The binder covers a patch of the Actinomycetes mini-circle protein where helices and loops present aromatic side chains among arginines and acidic residues. It is a helical minibinder of 83 residues. All structures and changes in binding described here are computed, not measured in the lab.

Target sequence: MGSFDVGLDDERAQLDAFVEEYRSALEATLHQLTEEQARRRLVPSATTLLGLLKHVTWMQRVWFEECVGGTPRRELGLATTPDESFRLSDDDTVASVTAAHRAACATARTTVAELPLDAVVTGHRAGPRTLRWVYLQVLRELAHHCGHADILREQVTGAG

Starting binder sequence: SRPLTEDERALQRLMLEGILDESMTREEFTDAFVEIFGGDQANEEDREEIREIVQAFYDDDLDREQSLERLMRIVERFKRRRQ

This is the structural model for those sequences.
Amino acid sequence: MGSFDVGLDDERAQLDAFVEEYRSALEATLHQLTEEQARRRLVPSATTLLGLLKHVTWMQRVWFEECVGGTPRRELGLATTPDESFRLSDDDTVASVTAAHRAACATARTTVAELPLDAVVTGHRAGPRTLRWVYLQVLRELAHHCGHADILREQVTGAG
Amino acid sequence: SRPLTEDERALQRLMLEGILDESMTREEFTDAFVEIFGGDQANEEDREEIREIVQAFYDDDLDREQSLERLMRIVERFKRRRQ
Repeated sequence: MGSFDVGLDDERAQLDAFVEEYRSALEATLHQLTEEQARRRLVPSATTLLGLLKHVTWMQRVWFEECVGGTPRRELGLATTPDESFRLSDDDTVASVTAAHRAACATARTTVAELPLDAVVTGHRAGPRTLRWVYLQVLRELAHHCGHADILREQVTGAG
Repeated sequence: SRPLTEDERALQRLMLEGILDESMTREEFTDAFVEIFGGDQANEEDREEIREIVQAFYDDDLDREQSLERLMRIVERFKRRRQ
């Protein structure tokens, strides 16, 4: 269901629709790329298209599994910093990173399914937050990185 | 407690908007810190110190107040170099 199709009275469905659109949009930036294109460094930082998808996978696990779910990131095996979350190993592929992203999204949906937006969640070191705040933070990060990915894809494919 | 200086308020804001919500890499935070406080006074050793403080915060080796105190020492170092 797209963000333009959701009902006016369902705030949760509206937030979910925006988040789902950006989840899909970021994955789409890797569509039909070779592994070399996905890993190509086009900026001075270590940011790559594949790294962006890996990073937002980590970001969603931090906010949904750690902050909302209460499981510390070290127990989840997550990187401790945003910098580390971009780092690709030799085993990372477009397919494997996309699969990990989809799995993290499925876990996030399950984690929040029975919680109201006003639920207070406490698993992040920033202190208490509402689930609504977590949705807004995740949405902001997804949109931000979709913008980065759009620019990088244009450079990788030569689309002018 | 005393009112915060302009530099202290600016640093608190940078920390809230960048590292507390995990929206900045350490390099992005370091670049922003140097841009706001350093002018041409920051060297690579200063940059590495900033990165180390941010890493320690992410590792839970420093809390927010400890991190602010250490970062403020660097801000004061930059101010002394400008004099």

At the outset, binder residues 20 to 22, where the first helix runs into a loop, meet target residues including Trp58, Arg73, His124, Arg125 and Arg140. Binder Thr25 and Arg26 rest on target Asp83, and the third helix lies against target residues 80 to 82 and Arg125. Each step modifies the best design so far, and substitutions always refer to the binder.

In this binder, Asp21Gly is predicted to boost binding. The residue, in the first helix, gives up a salt bridge to target Arg140 but keeps its backbone hydrogen bond to target Gln137. Target Arg125 exchanges a salt bridge with binder Glu22 for a backbone hydrogen bond with binder Phe57. Glycine's small size or flexibility may be worth more here than the charge pairs. Gly21 is carried forward.

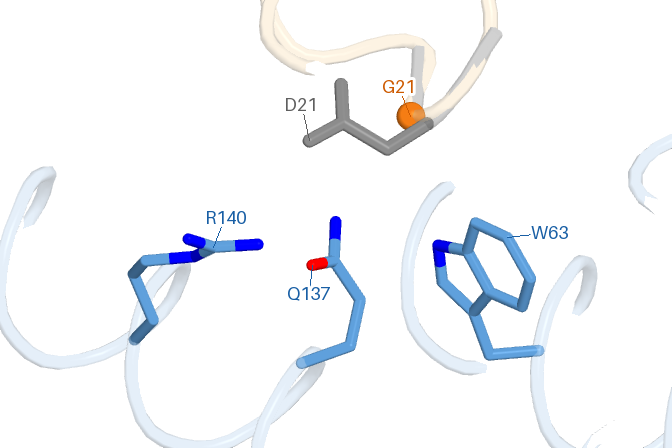
Asp21Gly, with the old side chain in gray, the new residue in orange and target Trp63, Gln137 and Arg140 in blue. The close-ups each come from a single predicted structure, whose polar contacts are dashed; the text goes by what most predictions agree on, which may be fewer bonds.

Glu22Leu + Tyr58Leu brings a steep decline in predicted affinity and is dropped. In the loop, Glu22 had packed against target Trp58 and His124, hydrogen bonded to that histidine and paired with target Arg73. In the third helix, Tyr58 had covered target Thr81 and Pro82. Leucine offers neither charge nor a ring, and the variant cannot be placed reliably.

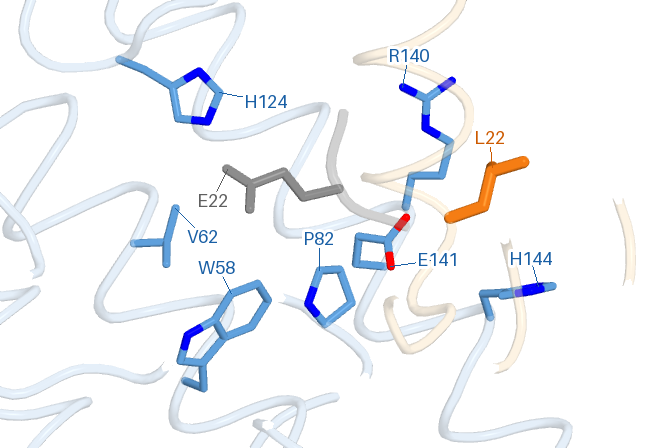
Glu22Leu laid onto the earlier pose, near target Trp58, Pro82 and His124.

The modeled complex suggests that Thr25Leu + Phe57Trp loosens binding. Leu25, in the loop, adds target Pro82 to threonine's contacts with target Asp83 and Phe86. Trp57, in the third helix, only grazes target Arg125, where phenylalanine had both packing and a backbone hydrogen bond. That loss may outweigh the gain, and neither substitution is kept.

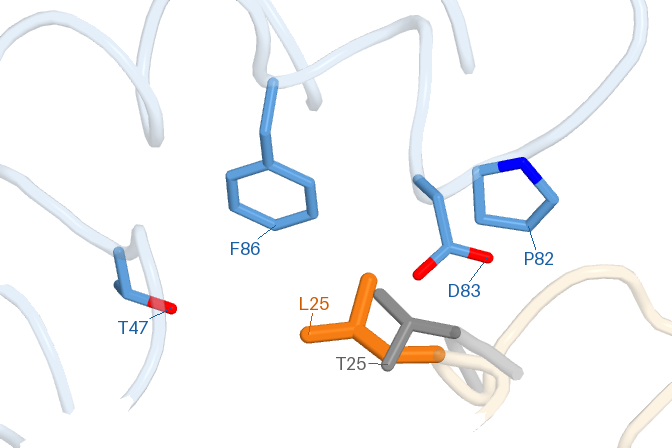
Thr25Leu beside target Pro82, Asp83 and Phe86.

It would seem that Gly21Val + Met24Leu + Gln55Leu + Tyr58Trp leaves predicted affinity far lower, and the set is discarded. Met24 and Gln55 had only brushed target Pro82 and Thr81, respectively. Extra bulk at position 21 or 58 could crowd the interface, but no dependable pose emerges to show this.

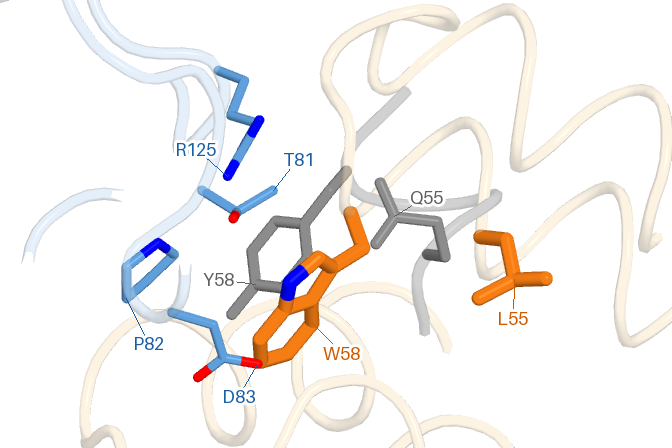
Tyr58Trp and Gln55Leu near target Thr81, Pro82 and Arg125.

With Leu20Asp + Gly21Pro + Phe57Val + Tyr58Leu, the modeled interface is likely much worse than that of the best design so far, which stands. The binder's position becomes uncertain. Side chains that packed on target Ala126, Arg125, Thr81 and Pro82 are replaced together, and proline may also distort the first helix.

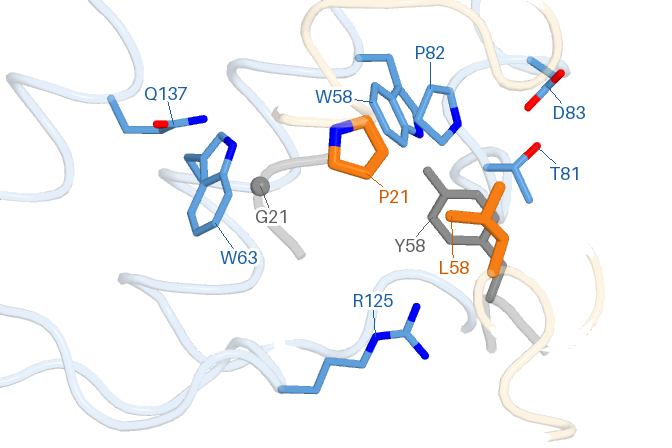
Tyr58Leu and Gly21Pro laid onto the earlier pose, with target Trp63, Thr81, Pro82 and Gln137.

Glu22Gln gives a binder expected to be far looser, with no credible placement, and is rejected. Glutamine has nearly the shape of glutamate and can still hydrogen bond, but it cannot form the salt bridge to target Arg73. Because this substitution comes alone, it points to the negative charge as the important feature.

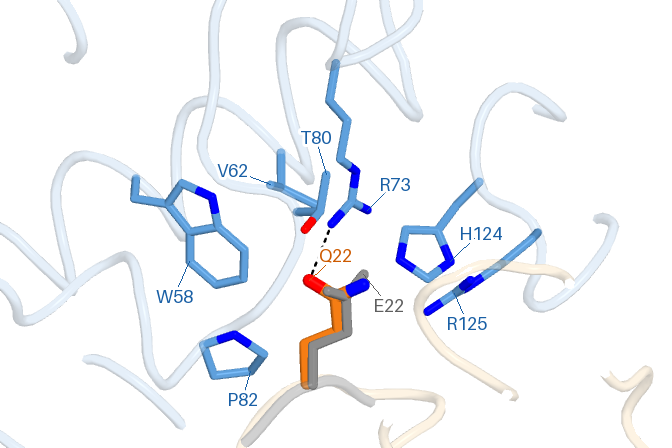
Glu22Gln among target Trp58, Arg73, His124 and Arg125.

Leu20Met + Glu22Trp + Ser23Thr + Tyr58Asp sharply reduces predicted binding and is set aside. The acid facing target Arg73 becomes a large ring, while the ring on target Thr81 and Pro82 becomes an acid. No reliable complex results. Losing the charge at position 22 could be enough, so little can be learned about the other three substitutions.

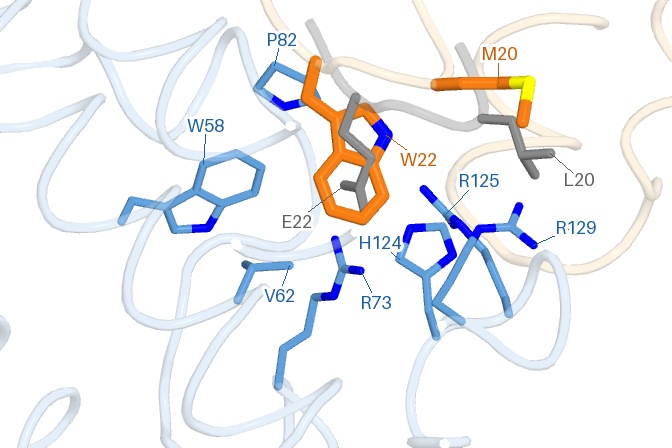
Glu22Trp and Leu20Met near target Trp58, Arg73, Arg125 and Arg129.

Glu17Arg + Arg26Asn improves computed affinity over the best design so far. Position 17, in the first helix, had no lasting contact; as arginine it pairs with target Glu141 and lies against target Arg140 despite their like charges. Asn26, in the second helix, keeps the backbone hydrogen bond to target Asp83 but loses arginine's packing and salt bridge there. Binder Ser23 gains a hydrogen bond to target Glu141, and binder Glu22 shifts its packing from target His124 to Pro82. The new contacts may more than repay those lost, though neither substitution is tested alone. Both are carried forward.

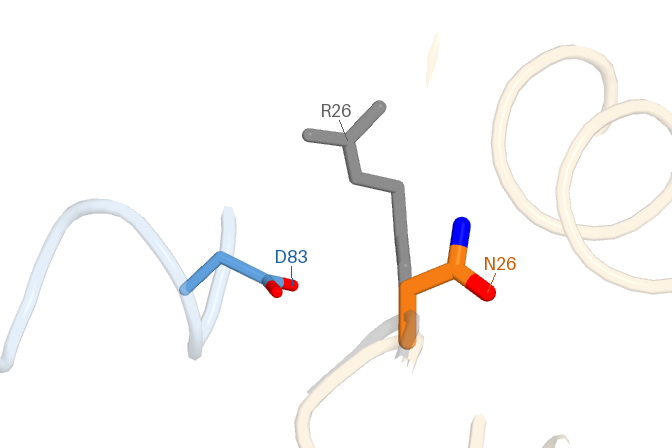
Arg26Asn beside target Asp83.

The modeled complex suggests that Glu22Asp tightens binding. The shorter acid keeps its contacts with target Trp58, Arg73 and His124, adds a salt bridge to target Arg125, and no longer sits close to the like charge of target Glu66. Binder Ile19 and Leu20 gain backbone hydrogen bonds to that same Arg125. Better charge placement plausibly outweighs the loss of some packing and of binder Ser23's bond to target Glu141. Asp22 is retained.

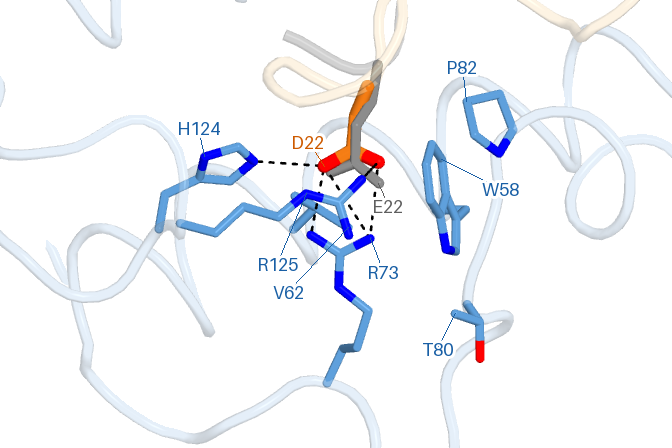
Glu22Asp among target Trp58, Arg73, His124 and Arg125.

It would seem that Ile19Val leaves predicted affinity about where it was. This first-helix residue bonds to target Arg125 through its backbone both before and after, so trimming a methyl group probably matters little. The best design so far keeps isoleucine.

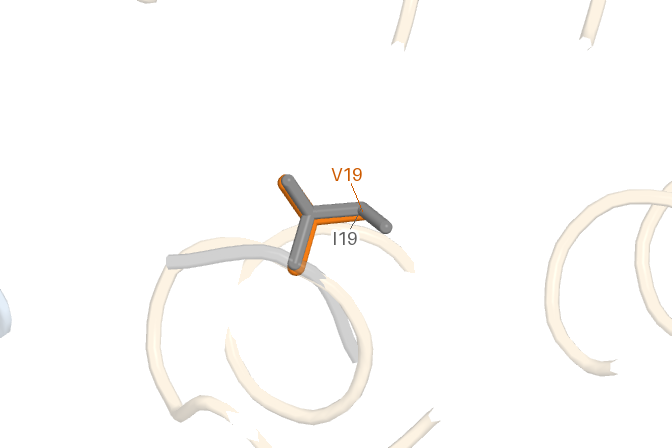
Ile19Val, with no target residue close enough to be drawn.

For Asp22Thr, the modeled interface is likely far worse, and aspartate stays. Threonine is small and polar, but its neutral, branched side chain cannot replace the salt bridges to target Arg73 and Arg125. That may be why the binder finds no settled position.

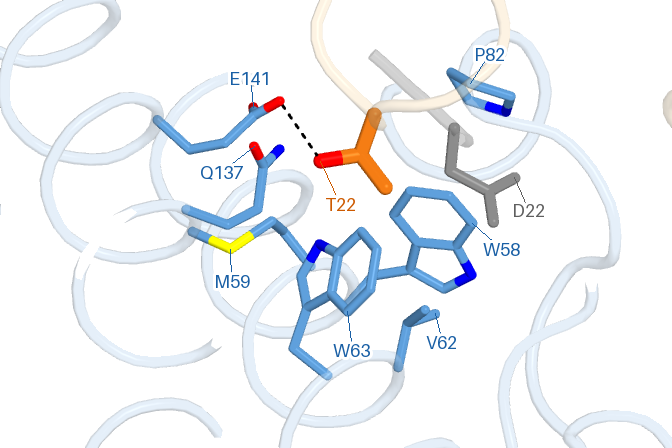
Asp22Thr near target Trp58, Val62, Trp63 and Pro82.

Leu16Arg yields a binder predicted to be looser, and is not adopted. Leu16, in the first helix, packs against target Ala126, whereas arginine finds no stable partner. A hydrophobic side chain seems the better neighbor for that alanine, and the return of binder Ser23's hydrogen bond to target Glu141 does not compensate.

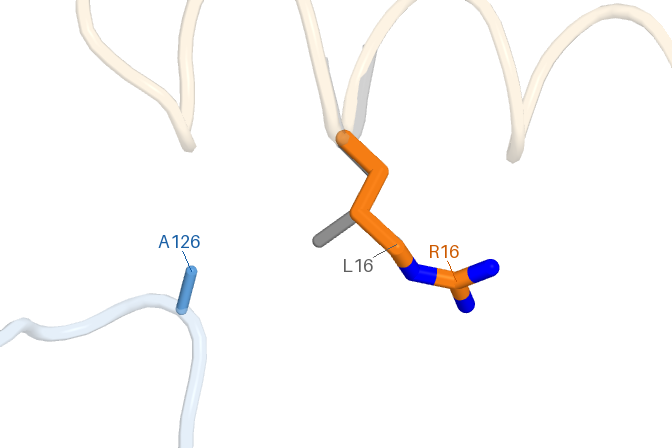
Leu16Arg beside target Ala126.

In this binder, Leu16Lys + Thr25Tyr + Asn26Thr + Asp60Asn greatly reduces predicted binding, so none is kept. Tyr25 adds contacts with target Ser45 and Thr47, and Thr26 adds a hydrogen bond to target Asp83. However, Lys16 loses touch with target Ala126, and Asn60, in the loop after the third helix, trades a salt bridge with target Arg74 for a hydrogen bond to target Arg125. Binder Arg17 and Ile19 also let go of target Arg140 and Arg125, respectively. New contacts need not make up for old ones, though the cause here cannot be singled out.

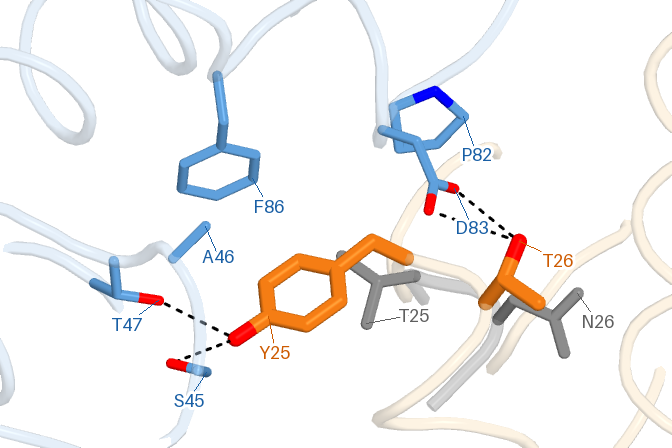
Thr25Tyr and Asn26Thr near target Ser45, Thr47, Asp83 and Phe86.

Asp22Asn marks a large decline in computed affinity and is rejected. The amide preserves aspartate's size but removes the charge that paired with target Arg73 and Arg125, leaving no trustworthy pose. This echoes Glu22Gln: at either length, hydrogen bonding ability appears insufficient.

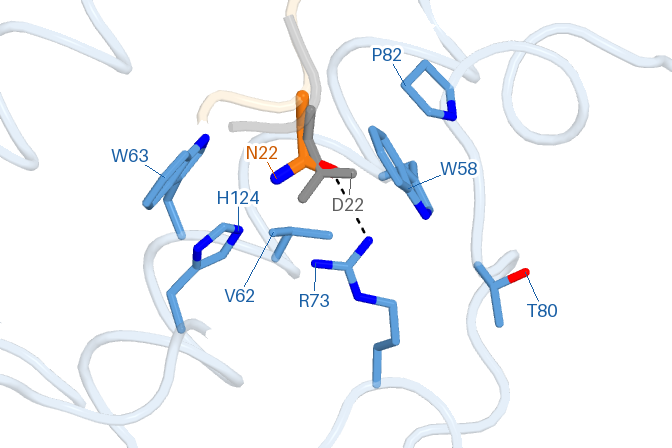
Asp22Asn among target Trp58, Arg73 and His124.

Modeling suggests that Arg17Glu + Gly21Leu + Asp22Ser + Tyr58Gln loosens binding severely, and the set is dropped. It removes the acid at position 22, adds bulk where glycine skims target Trp63 and Gln137, and replaces side chains resting on target Arg140 and Thr81. The complex is too uncertain to interpret, but the missing acid is a likely contributor.

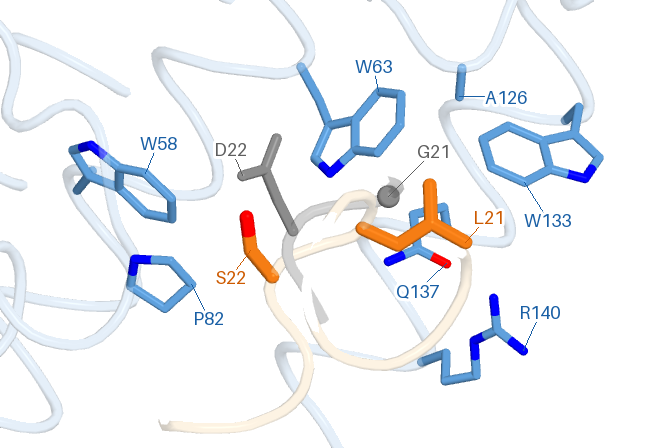
Asp22Ser and Gly21Leu near target Trp58, Trp63, Gln137 and Arg140.

It would seem that Ile19Val + Leu20Ile + Phe33Leu + Asp60Glu leaves predicted affinity higher. Positions 19 and 20 keep their backbone hydrogen bonds to target Arg125, and Ile20 adds packing against it and target Ala126. Binder Phe57 now rests on that arginine too, while binder Arg64, in the fourth helix, hydrogen bonds to its backbone. Glu60 preserves the salt bridge to target Arg74, and position 33, in the second helix, still has no steady contact. A closer fit around target Arg125 may explain the gain, but no one substitution can claim it, and Ile19Val alone made little difference. All four are carried forward.

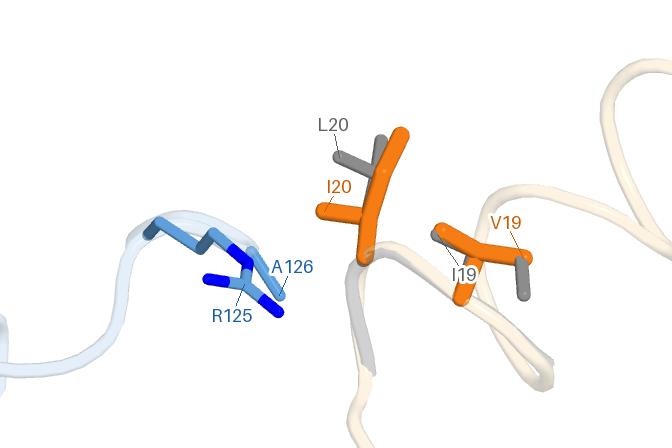
Leu20Ile and Ile19Val beside target Arg125 and Ala126.

With Glu27Asp, the modeled interface is likely about equal to that of the best design so far. Either acid at this second-helix position makes only glancing contact with target Asp83, so length seems unimportant. Glutamate remains.

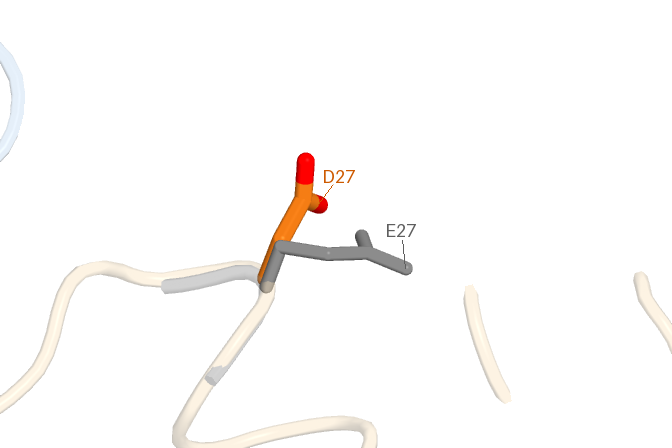
Glu27Asp, with no target residue near enough to be drawn.

Leu16Gln + Val19Asp + Ile20Glu + Thr25Glu gives a binder expected to be much looser, with no convincing pose, and is discarded. Three hydrophobic residues of the first helix become polar or charged, including the one packed on target Arg125 and Ala126. Position 25 also gains an acid where threonine met target Asp83 and Phe86. Lost packing and charge repulsion are both plausible causes.

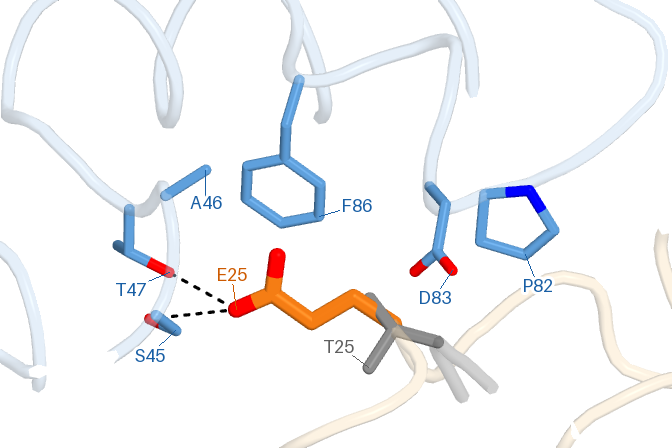
Thr25Glu near target Thr47, Asp83 and Phe86.

The best design overall carries Glu17Arg + Ile19Val + Leu20Ile + Asp21Gly + Glu22Asp + Arg26Asn + Phe33Leu + Asp60Glu. Its interface is modeled with confidence, and it is predicted to bind far better than the starting design.

Final binder sequence: SRPLTEDERALQRLMLRGVIGDSMTNEEFTDALVEIFGGDQANEEDREEIREIVQAFYDEDLDREQSLERLMRIVERFKRRRQ

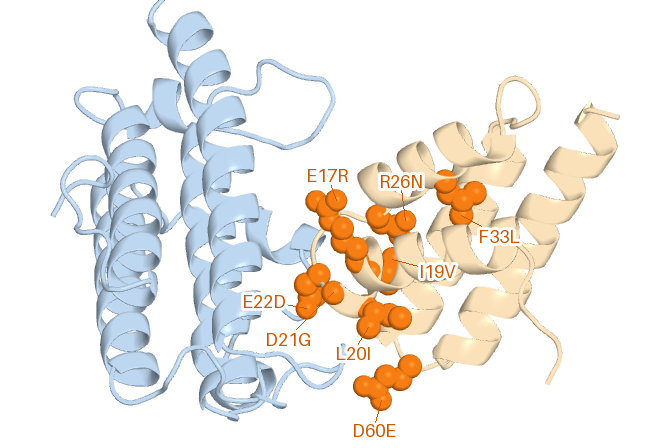
The whole final complex, with the target in pale blue, the binder in pale orange and side chains that differ from the start as orange spheres.

Above all, the predictions favor an acid at binder position 22, preferably aspartate, lying against target Trp58 and reaching target Arg73, His124 and Arg125. Next to it they favor glycine at 21, although larger neutral residues there were tried only in combinations. The better designs keep hydrophobic side chains at binder positions 16 and 20 and phenylalanine at 57 around target Arg125 and Ala126, supported by backbone hydrogen bonds from positions 19 and 20. With less direct evidence, they also have Arg17 against target Arg140, Thr25 on target Asp83 and Phe86, Tyr58 on target Thr81, and an acid at 60 for target Arg74. The predictions argue against neutralizing position 22, even with a matching amide, and against a positive charge at 16. They also discourage changing the chemistry of several interface residues at once, since the only fourfold substitution that helps is conservative throughout.